Nanobody variants against the cell division protein FtsK

FtsK is a motor protein that moves DNA during bacterial cell division. The target here is a stretch of FtsK from Bacillaceae: MLSWIELSEKETEKYYEEAKQCVIAMQAASVTMIQRRFRIGYRSAKMIIDRLEKNGVISPYNGKDPRKVLIKE

Its binding site combines helices and loops, with methionines and alanines alongside several arginines. The binder is a 121-residue nanobody, starting from this sequence: QVQLQESGGGLVQPGGSLRLSCAASGGTSSDYYMSWVRQAPGEGREWVSGISDDGSDTFYADSVKGRFTIARDNVKNTLYLLMDSLKSDDTAVYYCAKYDLDPYQPLRKHWGQGTQVTVSS

Folding the sequences together gives this model.
């Protein structure tokens, strides 16, 4: 479990800024899109998505609707 | 070379419906995110709707939510936009856009030539 957290933090540090640029350019955000773009596991992609949300780039997930991207191109 | 060709635009009365198509050709096989973007006269481009590569996630601008439906047919490499309950504010040139999600390539955005949609009484 500690190794999973450490990997997720490293992959988040590595990919966060590029993920932010991709999300803004596409005006779309999902865990699956991040996983495919960077070939990373769910936990790392989820951590990136959570950080995007915390930083005000995307809306909180409400359980139904896709996330909105809050920053325009 | 990726090529995108939109079709299905036209003149329609308010409340009417249209189905736009975007045929994709060329390029290498890779997963793609695709979207529709429109440009009204004298306006900048406005993102309308997007869809993930396998079609499982769809995204809509608030201005079209509930009226427009995005879909894709990956066998035909074709993107669709079903537009219902059209209003004069929907008058624009509609472009499809395609995004390369390949992790070994820079993010690339490809645009079509556009198809005109005119909603007038």
């Amino acid at each position: 479990m500690l190794s999973w957290i450490e990997l997720s933090e490293k992959e988040t540090e590595k990919y966060y800024e590029e993920a932010k640029q991709c999300v803004i350019a596409m005006q779309a955000a999902s865990v699956t899109m991040i996983q495919r773009r960077f070939r990373i596991g769910y936990r790392s992609a989820k951590m990136i998505i959570d950080r995007l949300e915390k930083n005000g780039v995307i809306s909180p997930y409400n359980g139904k609707d896709p996330r909105k991207v809050l920053i325009k191109e | 070379q990726v090529q995108l060709q939109e079709s299905g635009g036209g003149l329609v009365q308010p409340g009417g419906s249209l189905r736009l198509s975007c045929a994709a050709s060329g390029g290498t096989s890779s997963d793609y995110y695709m979207s529709w973007v429109r440009q009204a006269p004298g306006e900048g481009r406005e993102w309308v709707s997007g869809i993930s590569d396998d079609g499982s996630d769809t995204f809509y601008a608030d201005s079209v939510k509930g009226r427009f439906t995005i879909a894709r047919d990956n066998v035909k490499n074709t993107l669709y936009l079903l537009m219902d309950s059209l209003k004069s504010d929907d008058t624009a040139v509609y472009y499809c856009a395609k995004y390369d999600l390949d992790p070994y390539q820079p993010l690339r955005k490809h645009w079509g030539q556009g198809t005109q949609v005119t909603v007038s009484s």

Numbering is sequential along each chain and follows no antibody scheme. On the target, C22, A25, M26, M33, R36 and R37 lie in helices, while A28, R39 and P66 lie in loops. The nanobody meets them mainly with its three variable loops, CDR1, CDR2 and CDR3.

All structures and outcomes here are model predictions, not experimental results. Each trial is built from, and compared with, the best design so far, called the parent.

Is Y99H with Q105E a predicted upgrade or downgrade for binding? A downgrade. In the parent's CDR3, Y99 rests against target M26, and Q105 makes a backbone hydrogen bond to target R37. The variant cannot be placed reliably on the target, and this trial alone cannot separate the two changes.

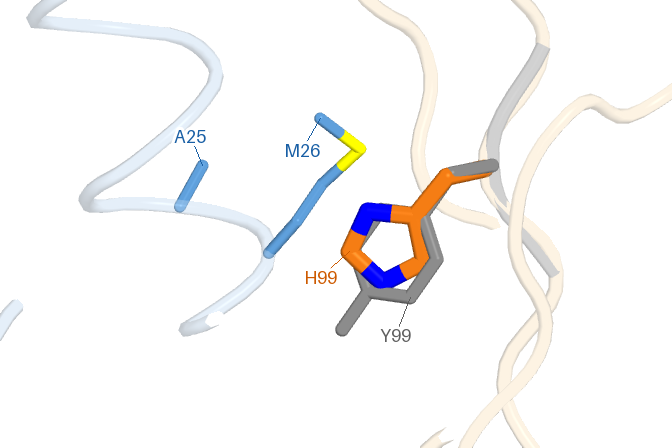
Y99H overlaid on the parent's pose, with the old side chain gray, the new one orange, and target A25 and M26 blue. Dashes in these pictures mark polar contacts in a single prediction; the text counts only contacts that most of the models share.

How does Y99M affect modelled binding? It is about unchanged, so the parent stays. Methionine keeps the tyrosine's contact with target M26 and also reaches C22 and A25. A flexible nonpolar chain can apparently stand in for the ring, although touching more residues brings no clear gain.

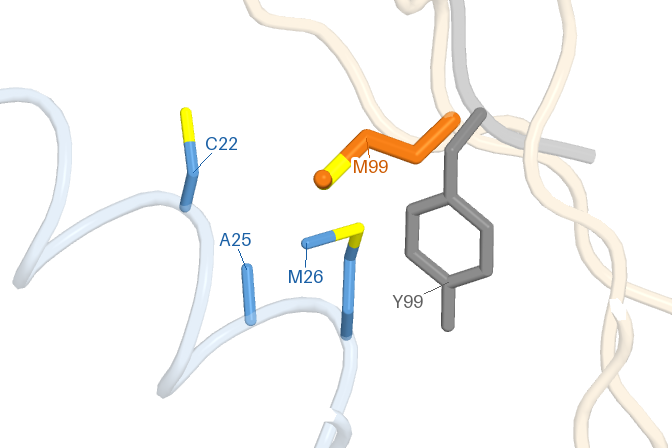
Y99M beside target C22, A25 and M26.

Is Q105W expected to enhance affinity, reduce it or be neutral? It is neutral, and is not kept. Tryptophan preserves the backbone hydrogen bond to target R37, which suggests that this contact does not need glutamine's side chain.

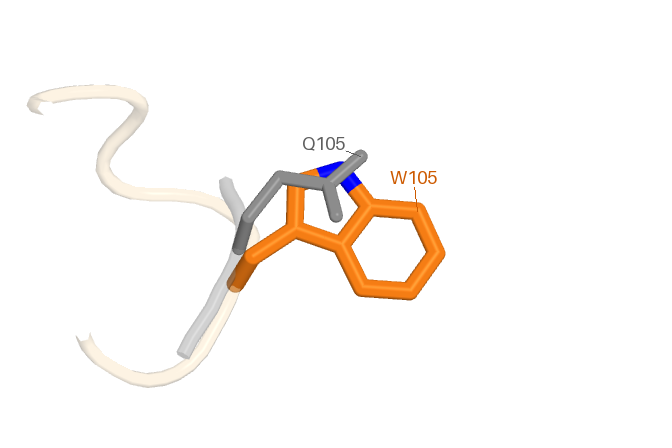
Q105W, with no target residue near enough to show.

Does Y99R with P103G improve predicted affinity? No, it drops. The parent's Y99 and P103 lie against target M26 and R39 respectively, whereas the variant has no dependable bound structure. Arginine brings charge to a nonpolar patch and glycine loosens CDR3, so either could be responsible.

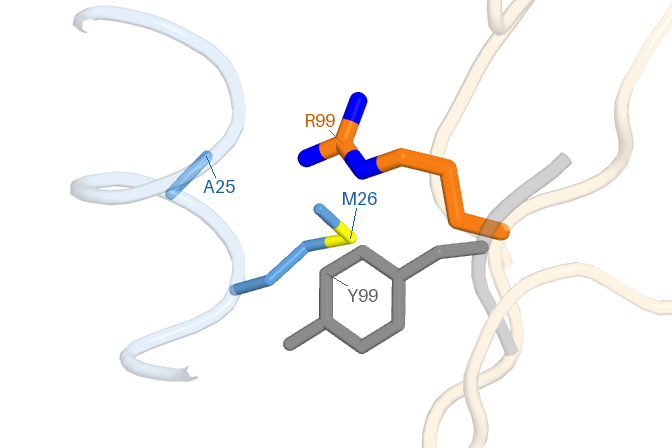
Y99R overlaid on the parent's pose, near target A25 and M26.

For modelled binding, is F59I a step up or down? A step down. F59, in CDR2, sits against target A28, M33 and P66, and no clear binding arrangement emerges with isoleucine. Both side chains are hydrophobic, but a short, branched one probably cannot cover the same surface as a flat ring.

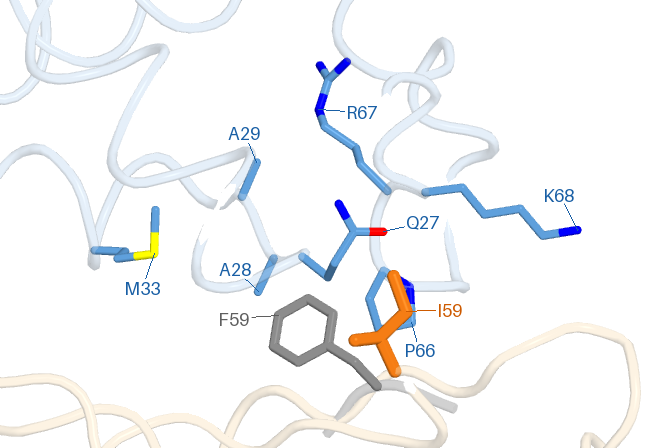
F59I among target residues including A28, M33 and P66.

What is the predicted outcome of F59M? Impaired binding. Methionine is longer and more flexible than isoleucine, yet this variant also lacks a trustworthy fit. The surface formed by target A28, M33 and P66 seems to ask for phenylalanine's shape as well as its nonpolar character.

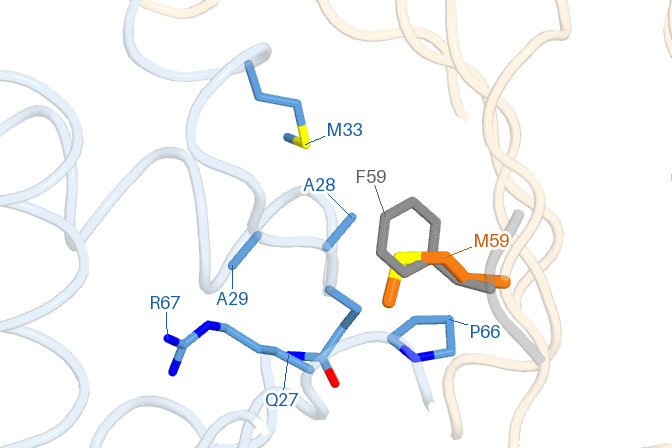
F59M near target A28, M33 and P66.

Do Y99V and K109L together raise, lower or preserve computed affinity? They lower it. Valine shortens the side chain facing target M26, and leucine removes the CDR3 charge that pairs with target E73. Either loss could matter, and the variant's position is too uncertain to show what replaces those contacts.

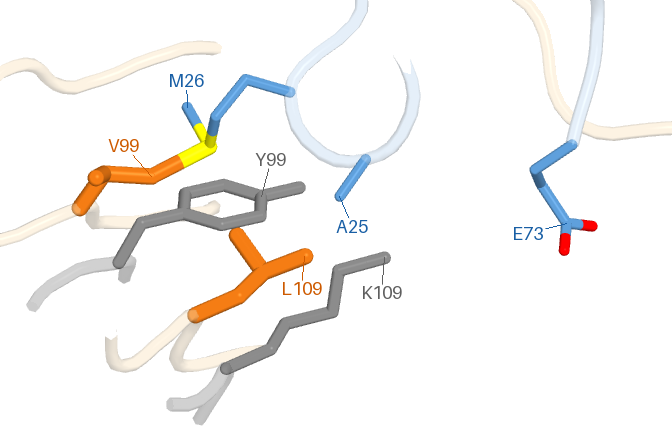
Y99V and K109L with target A25, M26 and E73.

Is D53R with P103G predicted to strengthen binding? No, it weakens it, leaving no credible docked structure. D53, in CDR2, forms a salt bridge with target R36, so an arginine there would face a like charge. Repulsion is plausible, but the proline against target R39 disappears at the same time.

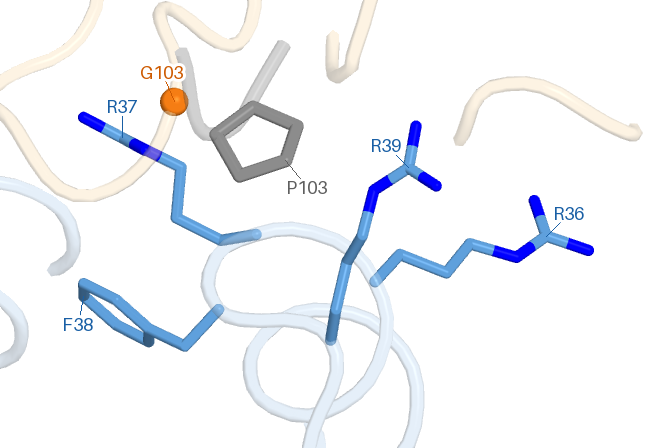
P103G overlaid on the parent's pose, beside target R36, R37, F38 and R39.

Is D54Q with F59L an upgrade or a downgrade in the predictions? A downgrade. Glutamine gives up D54's salt bridge to target R36, and leucine replaces the ring against target A28, M33 and P66. The variant's contacts are unresolved. The result fits the earlier F59 trials, without isolating either change.

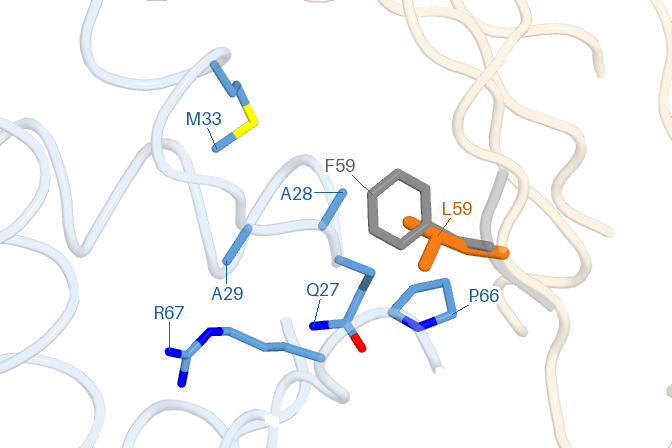
F59L with target residues including A28, M33 and P66.

What happens to modelled binding with D31W and L101Q? It is impaired, and the binder's placement becomes uncertain. In the parent, D31 of CDR1 only grazes target R36, while L101 of CDR3 nestles against target M26 and R37. The cost could come from added bulk at 31, added polarity at 101, or both.

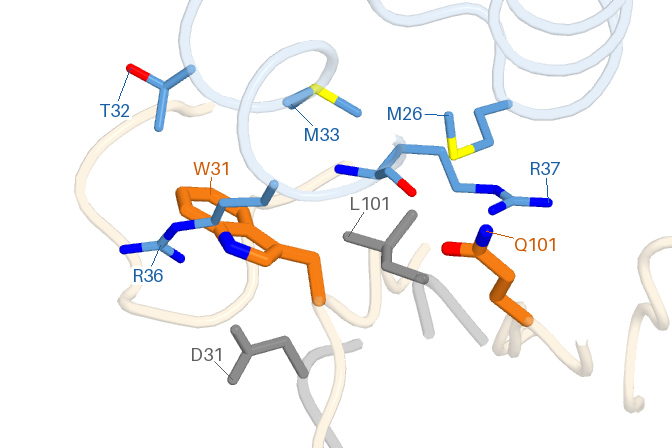
D31W and L101Q overlaid on the parent's pose, near target M26, R36 and R37.

Is Y99H alone expected to enhance, reduce or maintain affinity? It reduces it. The parent's contact with target M26 gives way to an ill-defined complex. Since methionine is tolerated here, histidine's smaller, more polar ring is probably a poor match for this nonpolar patch.

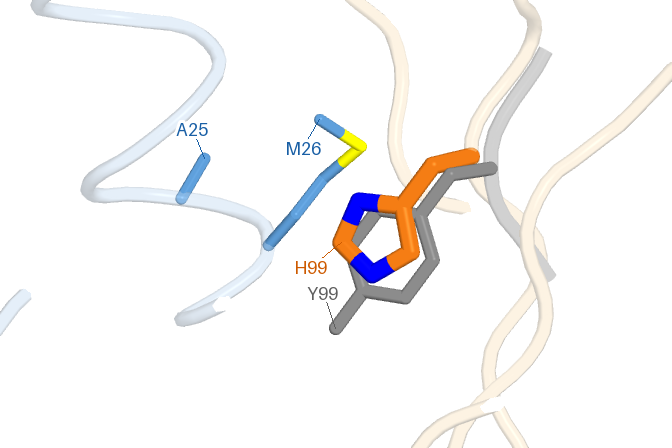
Y99H next to target A25 and M26.

Does Q105E alone improve computed affinity? No, it drops, with no reliable bound arrangement. Glutamine and tryptophan both support the backbone hydrogen bond to target R37, so the new negative charge is a likelier cause than size. Each change from the first trial is therefore unfavorable by itself.

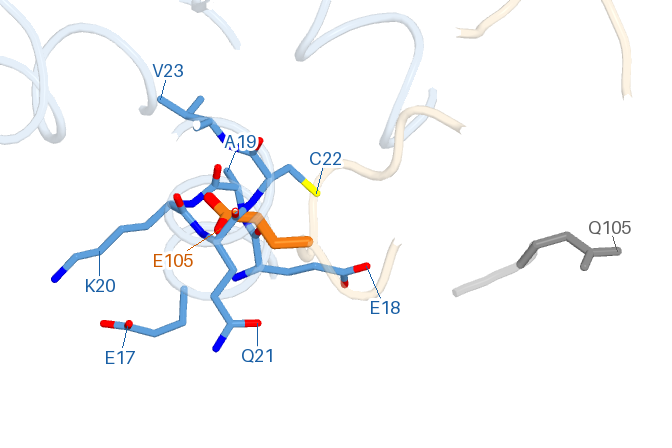
Q105E overlaid on the parent's pose, with target residues E17 through V23.

Does D31T move predicted binding up or down? Up, and this variant becomes the parent. Aspartate only brushes target R36, and threonine makes no consistent target contact in this structure. The contacts do not explain the gain.

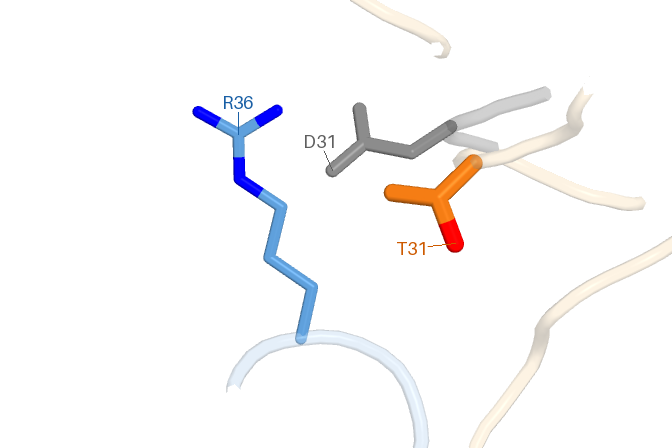
D31T near target R36.

How does F59M affect modelled binding with T31 in place? It is severely impaired. F59 in this parent covers target A28, A29, M33 and P66, and the methionine variant again finds no convincing fit. The ring appears to matter in both backgrounds, and it stays.

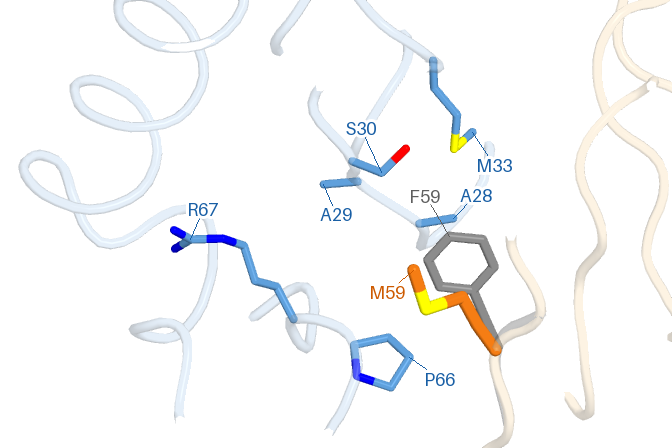
F59M overlaid on the parent's pose, near target A28, A29, M33 and P66.

Is Y33I favorable, unfavorable or neutral for predicted affinity? About neutral, so it is not carried forward. Y33, in CDR1, hydrogen bonds to the backbone of target M26 and touches M26, A28 and M33. Isoleucine loses that bond and lies against target C22, A25 and M26, apparently an even trade.

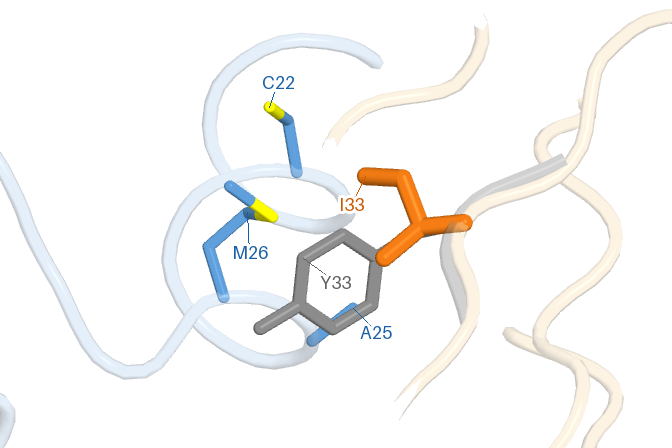
Y33I with the parent overlaid on the new pose, beside target C22, A25 and M26.

Does Y33F improve expected affinity? Yes, and it joins D31T in the parent. Phenylalanine keeps the ring contacts with target M26, A28 and M33 while dropping the hydroxyl and its hydrogen bond. A polar group must shed water to enter an interface, and this bond may not repay that cost.

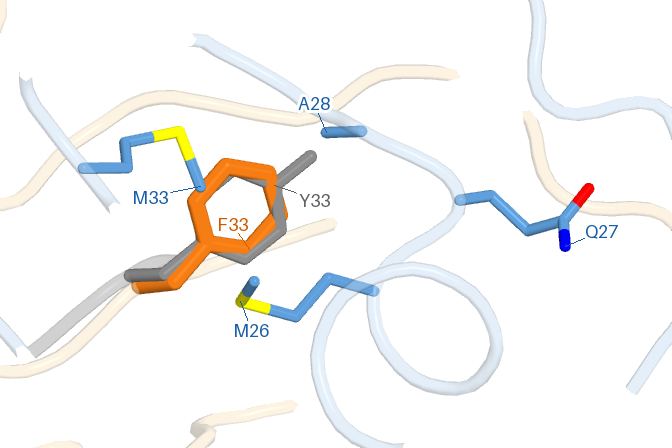
Y33F with target M26, Q27, A28 and M33.

Is D102P with Y104G a modelled upgrade or downgrade? A downgrade. In the parent's CDR3, D102 makes a backbone hydrogen bond to target R37, and Y104 skims target Y15, R37 and R39. Neither replacement holds a lasting contact. The loop also loses L101 against target M26, P103 against R39 and Q105's bond to R37, although binder Y32 gains contacts with target M26 and M33. Proline restricts the backbone and lacks an amide hydrogen, so it may reshape the loop, but it is not tested alone.

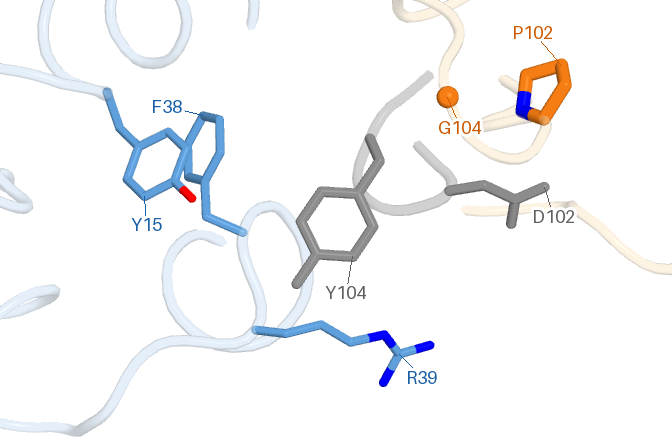
D102P and Y104G near target Y15, F38 and R39.

What does S30D, in the binder's CDR1, do to predicted binding? It impairs it, and the parent stays. Neither serine nor aspartate touches the target consistently in this comparison, so the contacts offer no explanation.

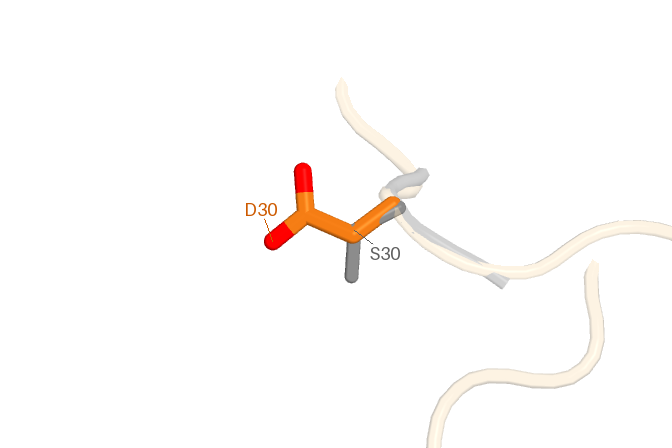
The binder's S30D change, with no target residue close enough to draw.

Does Y99L with Y104G enhance, reduce or preserve computed affinity? It enhances it, and both changes are kept. Leucine meets target A25 and M26, as Y99 does in this parent, while glycine gives up Y104's glancing contacts. Elsewhere, binder L107 gains target Q21, binder K109 hydrogen bonds to the backbone of target A25, and binder F59 exchanges target M33 for target S30. Smaller side chains may let CDR3 settle more comfortably, though neither change can take the credit alone.

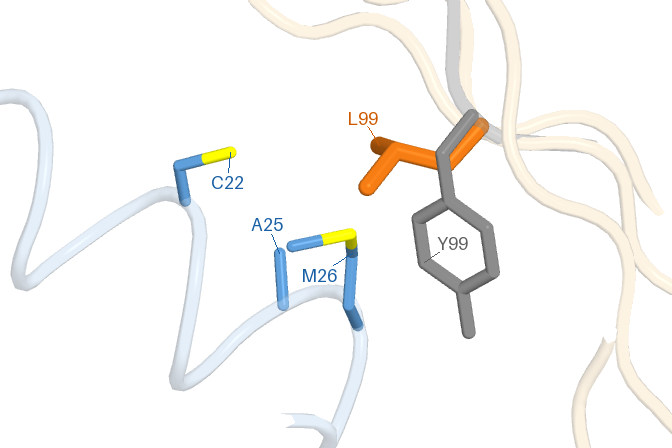
Y99L beside target C22, A25 and M26.

The best design of the series carries D31T, Y33F, Y99L and Y104G. It ranks far above the start in the predictions, with a confidently modelled interface. Its sequence is: QVQLQESGGGLVQPGGSLRLSCAASGGTSSTYFMSWVRQAPGEGREWVSGISDDGSDTFYADSVKGRFTIARDNVKNTLYLLMDSLKSDDTAVYYCAKLDLDPGQPLRKHWGQGTQVTVSS

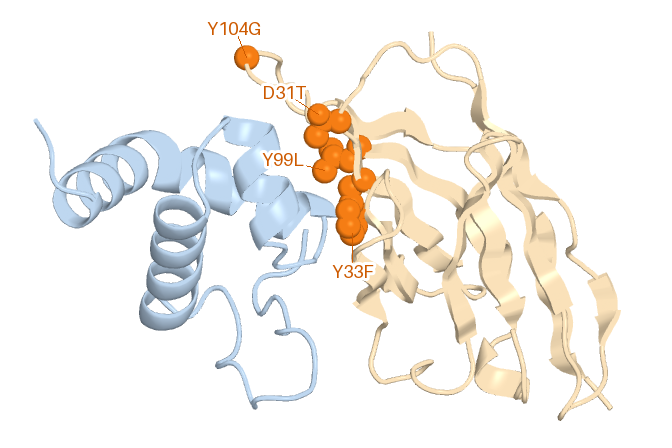
The final complex, with the target pale blue, the binder pale orange and the side chains that differ from the start as orange spheres.

For this target, the predictions favor nonpolar side chains over A25, M26, A28 and P66. On the binder, that means phenylalanine at 59, phenylalanine in preference to tyrosine or isoleucine at 33, and a hydrophobic residue at 99. Tyrosine and methionine perform similarly there, and the best design pairs L99 with G104.

Around that center, the favored design matches charges: binder D53 with target R36, D62 with target K68, K65 with target D65, and K109 with target E73, although no trial isolates these pairs. CDR3 holds target R37 through backbone hydrogen bonds from L101, D102 and Q105, with P103 and L107 packed alongside. Threonine is preferred to aspartate at binder position 31, and touches target R36 in the final model.

The predictions argue against replacing the binder's F59 ring with an aliphatic chain, putting histidine at 99, or adding negative charge at 30 or 105. With less certainty, because the evidence comes from paired changes, they also favor keeping the acidic residues facing target R36 and leaving binder L101, D102 and P103 intact.